The starting design was an 82-residue helical minibinder directed at a PIN-family toxin component of a toxin-antitoxin system from a Verrucomicrobiota bacterium. All structures and binding effects described here were predicted by computation, and none was measured.

Target sequence: MKRVVCDTNVILSGMLWNGAPRQVLARIEQGKHNLFTSRVLLEELDRVLRYSKFITIFGKAGLGRRDVLRWMVRNSTIVMAKPLDRPVVLADPSDDCVLACAVSASAEAVVSGDKHLLAIHSFRGIPILTTGRFLAVR

Starting binder sequence: DFVEQFVEAVADGDDSSFPELNRLKRMAKKSRRSEDEGEESEDRDIRRVLKRLLRILERYERKRPNNENFKFAIEIIDLLLD

Modelled complex:
Amino acid sequence: MKRVVCDTNVILSGMLWNGAPRQVLARIEQGKHNLFTSRVLLEELDRVLRYSKFITIFGKAGLGRRDVLRWMVRNSTIVMAKPLDRPVVLADPSDDCVLACAVSASAEAVVSGDKHLLAIHSFRGIPILTTGRFLAVR
Amino acid sequence: DFVEQFVEAVADGDDSSFPELNRLKRMAKKSRRSEDEGEESEDRDIRRVLKRLLRILERYERKRPNNENFKFAIEIIDLLLD
């Protein structure tokens, strides 16, 4: 799967801890996958990074908010994400932004830990996978 | 000129700014990885281009504050210079 979109939690977890999310980010850094994002998703990442719990956690890891944003800018391709025609995930509108980005990027996978996104299984032919399932598909 | 093409793409306010923005990001990433070549003179050249773009885009943003594409491009370039 060459063209991918990751939700915010995959990015945060991969930057902070060892495990499957970190392995996903490492493959992106190696050029094995092309990570796509949008302005809206970058703004969400910035907003979440400003929560006090993440400031504390990233501070202990020796990272700042700008380090995470710089990683994202350097390791992603930015696309214009057209809004979806209709809301899909009513419980969390930010999940619709992930799907919109994936459609506009012609992504081959969405990588997520979000229960609402995972419950969809696929959207317009784009599978929605956990980090573990994504890593298992070669 | 790459600088003039980039500013025109952002000024248009359509999808055209993203191809040039993504190209700029790839150039900046390559420059940092090639630092062994000639004491990083290539990295200094890219940084000079980024700083020039930042000044020009800030001028355009002041004249056209309703165009969110200028603000977004400024933020991305600022992160690349970081």
């Amino acid at each position: 799967m060459k063209r991918v979109v990751c939700d915010t939690n995959v990015i945060l977890s991969g930057m902070l801890w060892n495990g499957a999310p970190r392995q996903v980010l490492a493959r992106i850094e190696q050029g094995k996958h092309n990570l796509f994002t949008s302005r809206v998703l970058l703004e969400e990442l910035d907003r979440v990074l400003r929560y006090s719990k993440f400031i504390t956690i990233f501070g202990k890891a020796g990272l700042g908010r700008r380090d995470v944003l710089r990683w994202m800018v350097r390791n992603s391709t930015i696309v214009m994400a057209k809004p979806l025609d209709r809301p899909v995930v009513l419980a969390d509108p930010s999940d619709d932004c992930v799907l919109a980005c994936a459609v506009s990027a012609s992504a081959e996978a969405v990588v997520s830990g979000d229960k609402h996104l995972l419950a969809i299984h696929s959207f317009r032919g784009i599978p929605i996978l956990t980090t573990g399932r994504f890593l298992a598909v070669r | 000129d790459f600088v003039e093409q980039f500013v025109e793409a952002v000024a248009d306010g359509d999808d055209s700014s993203f191809p040039e923005l993504n190209r700029l990001k790839r150039m900046a990433k390559k420059s940092r990885r090639s630092e062994d070549e000639g004491e990083e003179s290539e990295d200094r050249d890219i940084r000079r281009v980024l700083k020039r773009l930042l000044r020009i885009l800030e001028r355009y943003e002041r004249k056209r504050p309703n165009n969110e594409n200028f603000k977004f491009a400024i933020e991305i370039i600022d992160l690349l210079l970081d």

The binder lay against the target with two helices. On its second helix, Asp15, Phe18, Asn22 and Lys25 followed the target from Met80 along the Thr77–Val79 strand to Val73, with Asn22 and Lys25 hydrogen-bonding to the backbone. On its fourth, Phe72 rested against target Arg39, Leu42 and Ile78, while Ile76, Leu79 and Leu80 covered target Leu69 and Val73. Binder Asp78 and Asp82 paired with target Arg66, and Asp82 also with Arg70. Each mutant was made from the best design so far, called the template, and compared with it.

With phenylalanine 18 to alanine, asparagine 22 to phenylalanine and leucine 79 to phenylalanine, the binder was predicted to hold the target far less firmly. No reliable pose emerged. The edits removed a ring lying on target Ile78, Val79 and Met80, replaced a backbone-bonding amide and enlarged the side chain beside target Leu69, so the blame could not be assigned.

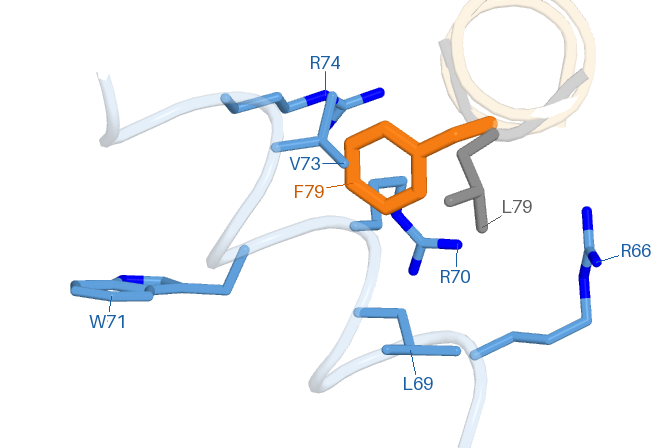
Leucine 79 to phenylalanine, overlaid on the earlier pose, with the old side chain gray, the new one orange and target residues, including Arg66, Leu69 and Arg70, blue. Dashes in these pictures mark polar contacts in a single prediction; the text counts only contacts that most of the models share.

Aspartate 15 to phenylalanine left the binder weaker in the prediction. Asp15 had touched target Met80, whereas the ring lay against Arg39. The pose shifted and binder Phe18 lost its hold on target Ile78 through Met80, a loss that new contacts with Thr77 and Arg74 apparently did not repay.

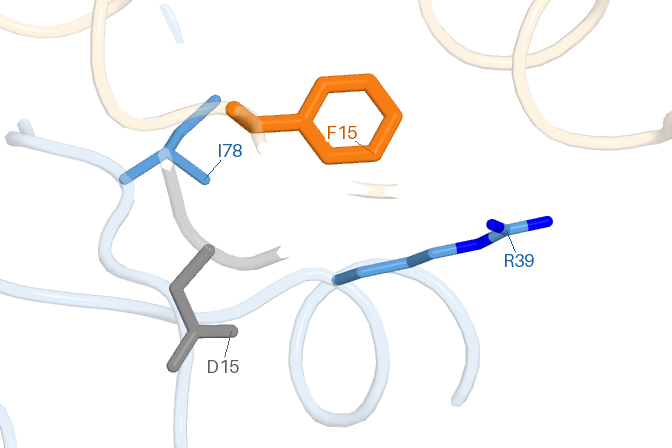
Aspartate 15 to phenylalanine near target Arg39 and Ile78, with the old binder overlaid on the new pose.

When phenylalanine 72 to tryptophan, leucine 79 to histidine and aspartate 82 to glutamate were introduced together, the target was expected to find the binder a much looser partner. The complex could not be modelled with confidence. A larger ring at target Leu42, a polar group at Leu69 or a longer reach to Arg66 and Arg70 might each have contributed.

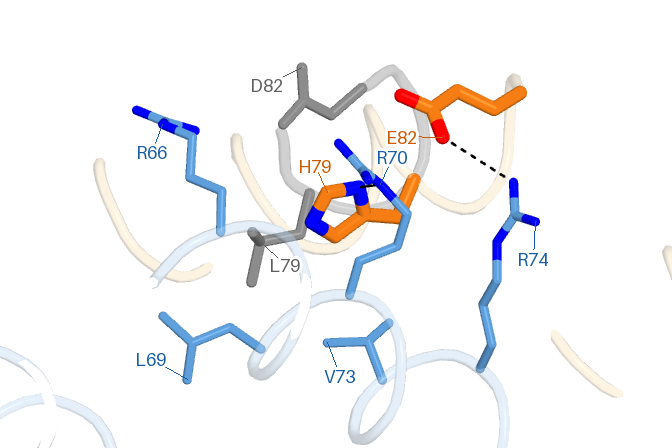
Leucine 79 to histidine and aspartate 82 to glutamate, with target Arg66, Leu69 and Arg70.

Versus the template, phenylalanine 18 to tyrosine was predicted to bind better. Both rings lay on target Ile78, Val79 and Met80, so the contacts did not explain the gain, although a hydroxyl may have suited a partly exposed position. This mutant became the template.

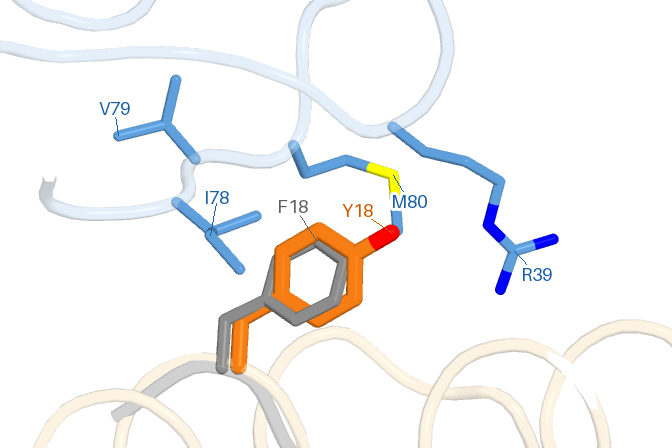
Phenylalanine 18 to tyrosine, with target Arg39, Ile78, Val79 and Met80.

Relative to the new template, alanine 73 to glycine made the computed interaction weaker. Neither residue had a lasting contact with the target, and binder Leu79 even picked up target Arg66. Glycine favors helices less than alanine does and may have loosened the fourth helix.

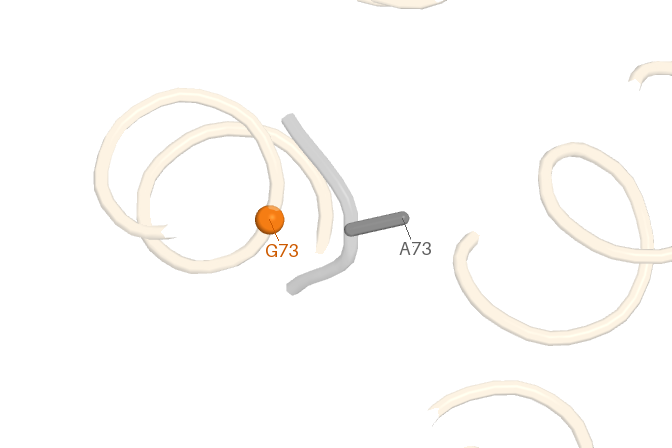
Alanine 73 to glycine, with no target residue near enough to draw.

Isoleucine 76 to aspartate gave what was likely a far poorer binder. The isoleucine had covered target Val73 and Ile78. The aspartate still touched Val73 and formed a salt bridge with Arg39, but binder Tyr18 came away from target Ile78 through Met80. The ion pair probably could not compensate for placing a charge on a nonpolar patch.

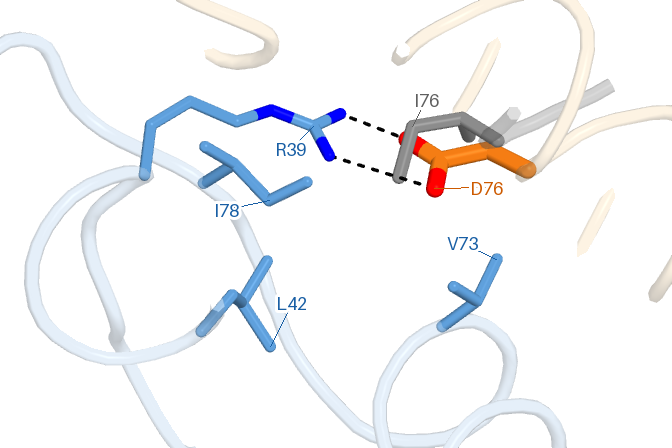
Isoleucine 76 to aspartate among target Arg39, Leu42, Val73 and Ile78.

With leucine 79 to phenylalanine alone, the modelled binder held the target about as firmly. The ring kept the leucine's contacts with target Leu69 and Arg70 and added Arg66 and Val73, while its backbone bonded to Arg74. Binder Lys25, however, lost its packing on target Val73 and Ile78. Gains and losses seemed to cancel, and the leucine stayed.

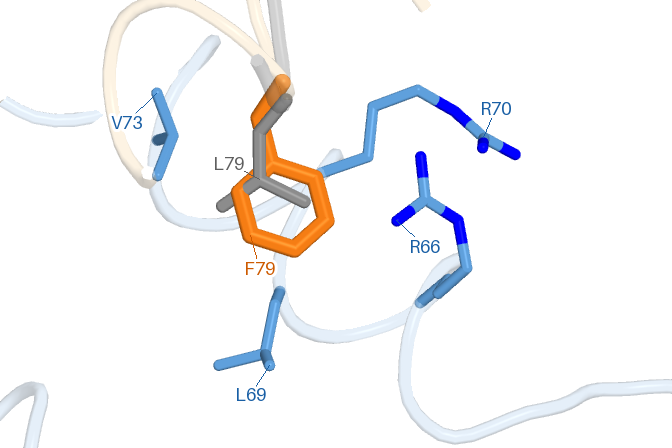
Leucine 79 to phenylalanine beside target Arg66, Leu69, Arg70 and Val73.

Phenylalanine 72 to valine left the binder much weaker by prediction, with no dependable pose. The ring had spanned target Arg39, Leu42 and Ile78. Valine, short and branched close to the backbone, probably could not reach this surface, and it is also less suited to a helix.

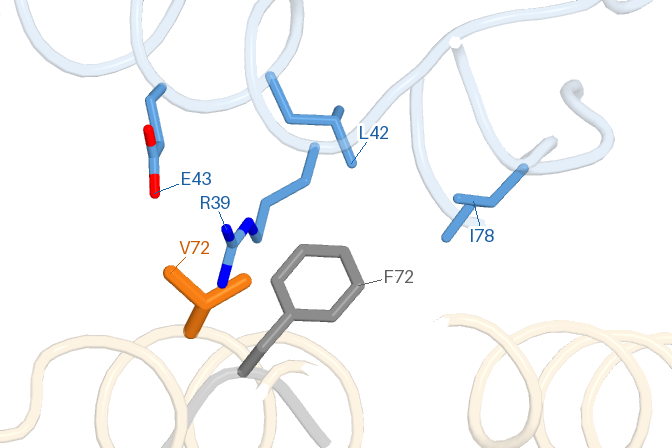
Phenylalanine 72 to valine facing target Arg39, Leu42, Glu43 and Ile78.

Given glutamate 68 to tryptophan, the target was expected to find the binder an essentially unchanged partner. A salt bridge to target Arg39 gave way to a glancing contact with Arg39 and Glu43. That bridge thus appeared to contribute little, and the edit was not kept.

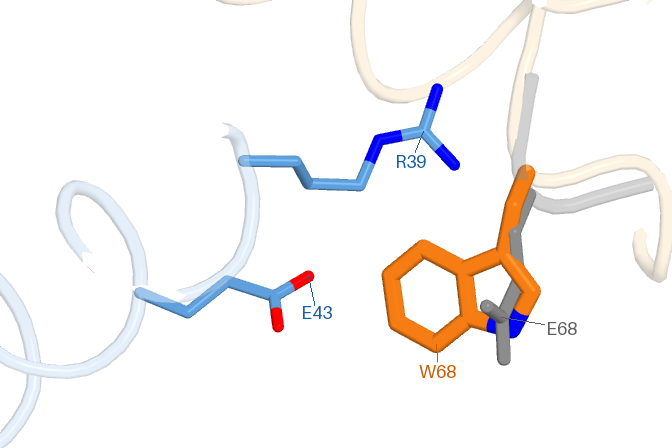
Glutamate 68 to tryptophan near target Arg39 and Glu43.

Against the template, the mutant combining methionine 27 to arginine, aspartate 43 to methionine and isoleucine 56 to glutamine was predicted to bind better. None of these positions made steady contact with the target before or after, yet the interface rearranged. Binder Asp15 formed a salt bridge with target Arg39 as Glu68 lost its own, Tyr18 left target Val79 and Met80 for Arg39, and binder Pro19 met target Ile78. The effect was presumably indirect, perhaps through the packing of the helices, and no single edit could be credited. All three were carried forward.

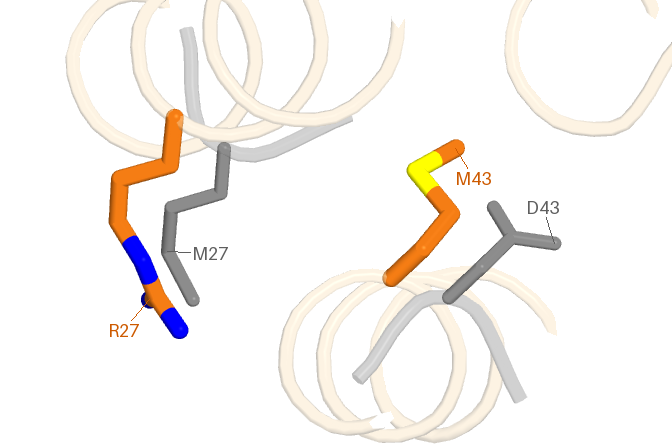
Methionine 27 to arginine and aspartate 43 to methionine, with no target residue in drawing range.

Relative to this template, phenylalanine 72 to leucine made the predicted interaction stronger. The ring had by now settled on target Leu42, Glu43 and Asp46, whereas the leucine lay on Arg39, Leu42 and Glu43. Although binder Tyr18 and Lys25 lost touch with target Ile78, leucine may have fitted more neatly than the ring while keeping a reach that valine lacked. It entered the template.

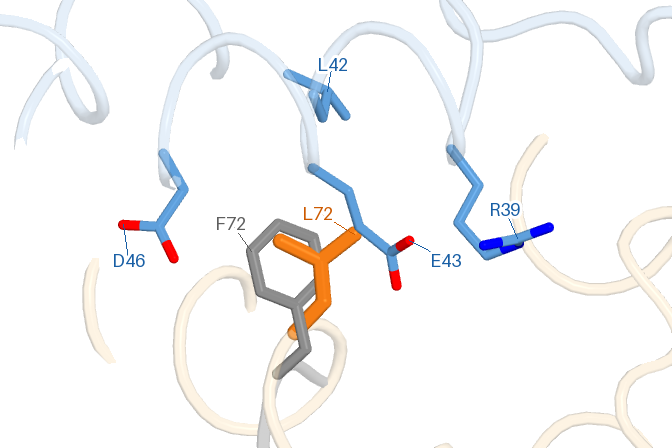
Phenylalanine 72 to leucine, with target Arg39, Leu42, Glu43 and Asp46.

Aspartate 15 to proline produced a binder expected to be far poorer. The salt bridge with target Arg39 was replaced by a contact with Met80, and binder Pro19 lost target Ile78 through Met80. Besides removing the charge, proline may have altered the start of the helix. As with phenylalanine here, the binder's cover of the target strand was disturbed.

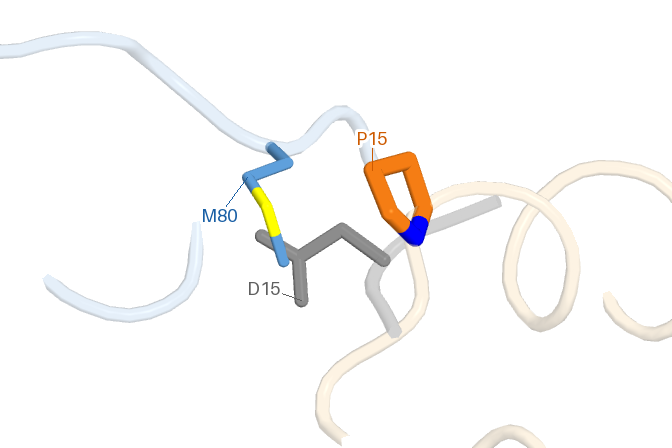
Aspartate 15 to proline beside target Met80, with the old binder overlaid on the new pose.

With alanine 11 to valine, valine 49 to leucine and glutamate 68 to lysine, the binder held the target less firmly in the model. None of the old or new side chains engaged the target consistently, but binder Pro19 lost target Ile78 and binder Leu80 lost target Val73, suggesting an indirect effect.

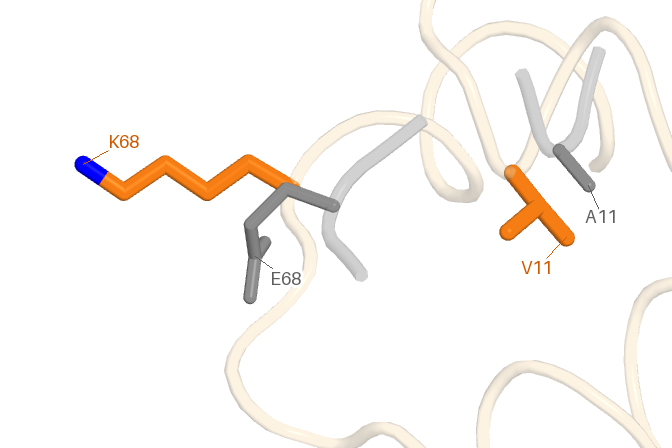
Glutamate 68 to lysine and alanine 11 to valine, with no target residue close enough to show.

Glutamate 68 to lysine by itself left the binder about equally good in the prediction, and was not adopted. Neither side chain held a steady target contact. The preceding loss therefore more probably involved the larger side chains at binder positions 11 and 49, singly or in combination.

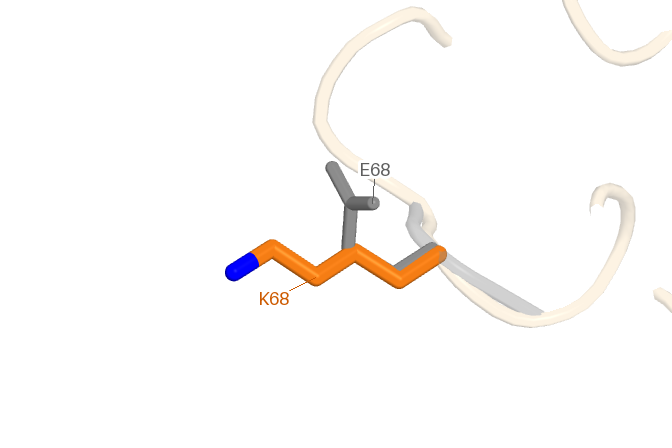
Glutamate 68 to lysine, with no target residue near enough to draw.

With glutamate 75 to phenylalanine engineered in, the target was expected to find the binder a looser partner. The glutamate had formed salt bridges with target Arg65 and Arg66. The ring lay against both and against Leu69, while binder Leu72 lost target Leu42. Nonpolar contact seemed a poor substitute for negative charge beside these arginines.

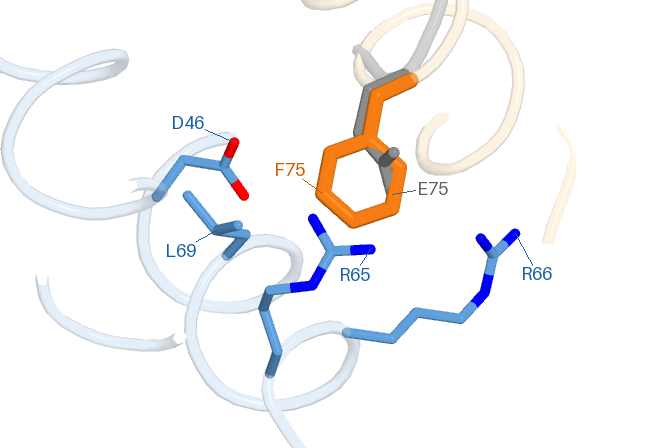
Glutamate 75 to phenylalanine among target Asp46, Arg65, Arg66 and Leu69.

Versus the template, the combination of aspartate 15 to proline, proline 19 to valine and lysine 25 to isoleucine was computed to bind worse. Pro15 again traded target Arg39 for Met80, and Val19 lacked the proline's hold on target Ile78 through Met80. Ile25 still touched target Val73 but could not make the lysine's hydrogen bonds to the backbone of Val73 and Ser76. Binder Tyr18 returned to the strand, possibly explaining why the decline was milder than with Pro15 alone.

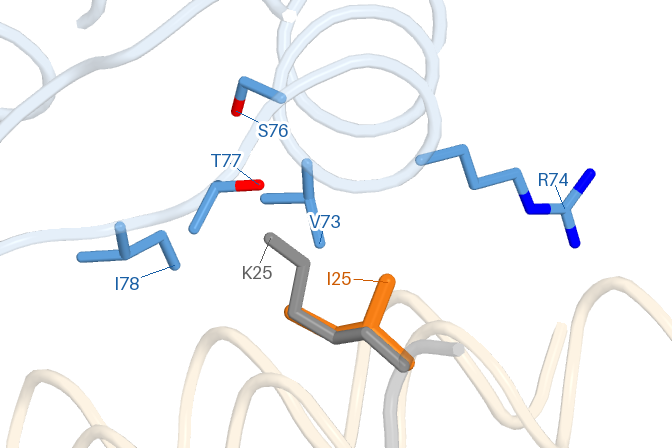
Lysine 25 to isoleucine, with target Val73, Arg74, Ser76, Thr77 and Ile78.

Relative to the template, serine 16 to glutamate made the predicted interaction much weaker. The serine had only grazed target Met80, and the glutamate lay against it. A charge beside this nonpolar side chain may have been unfavorable, but the contacts did not account for so large a loss.

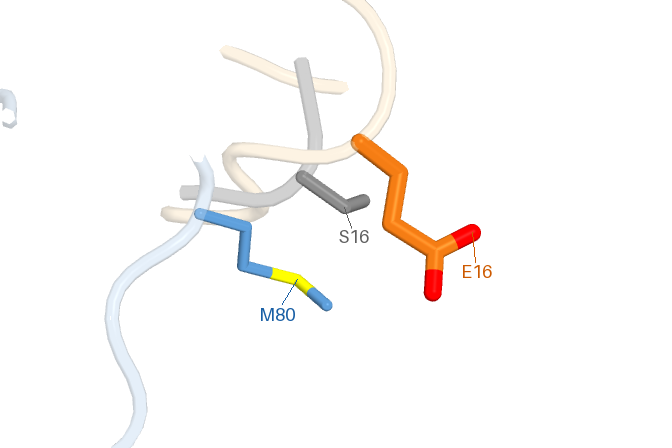
Serine 16 to glutamate next to target Met80.

The best design overall carried Tyr18, Arg27, Met43, Gln56 and Leu72. It was predicted to bind far better than the starting design, with a confidently modelled interface.

Final binder sequence: DFVEQFVEAVADGDDSSYPELNRLKRRAKKSRRSEDEGEESEMRDIRRVLKRLLRQLERYERKRPNNENFKLAIEIIDLLLD

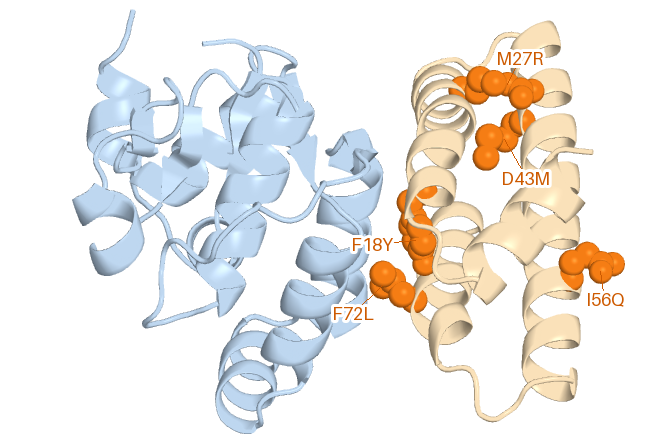
The final complex, with the target pale blue, the binder pale orange and side chains that differ from the start as orange spheres.

For this target, the predictions favored nonpolar side chains at the center of the interface and acids toward the surrounding arginines. Binder Ile76, Leu79 and Leu80 covered target Leu69 and Val73, with phenylalanine tolerated at 79, and leucine at 72 suited target Leu42 better than phenylalanine. Binder Pro19 covered target Ile78 through Met80, while Asn22 and Lys25 supplied hydrogen bonds to the target backbone. Target Arg39 was met by binder Asp15 and Tyr18, and target Arg65, Arg66 and Arg70 by binder Glu75, Asp78 and Asp82. Binder position 68 tolerated very different side chains.

The predictions argued against an acid at binder position 76 or 16, a side chain as short as valine at 72, glycine at 73, and nonpolar replacements for the acids at 15 and 75. They also favored attention to positions away from the interface, where edits could change how the binder sat without touching the target.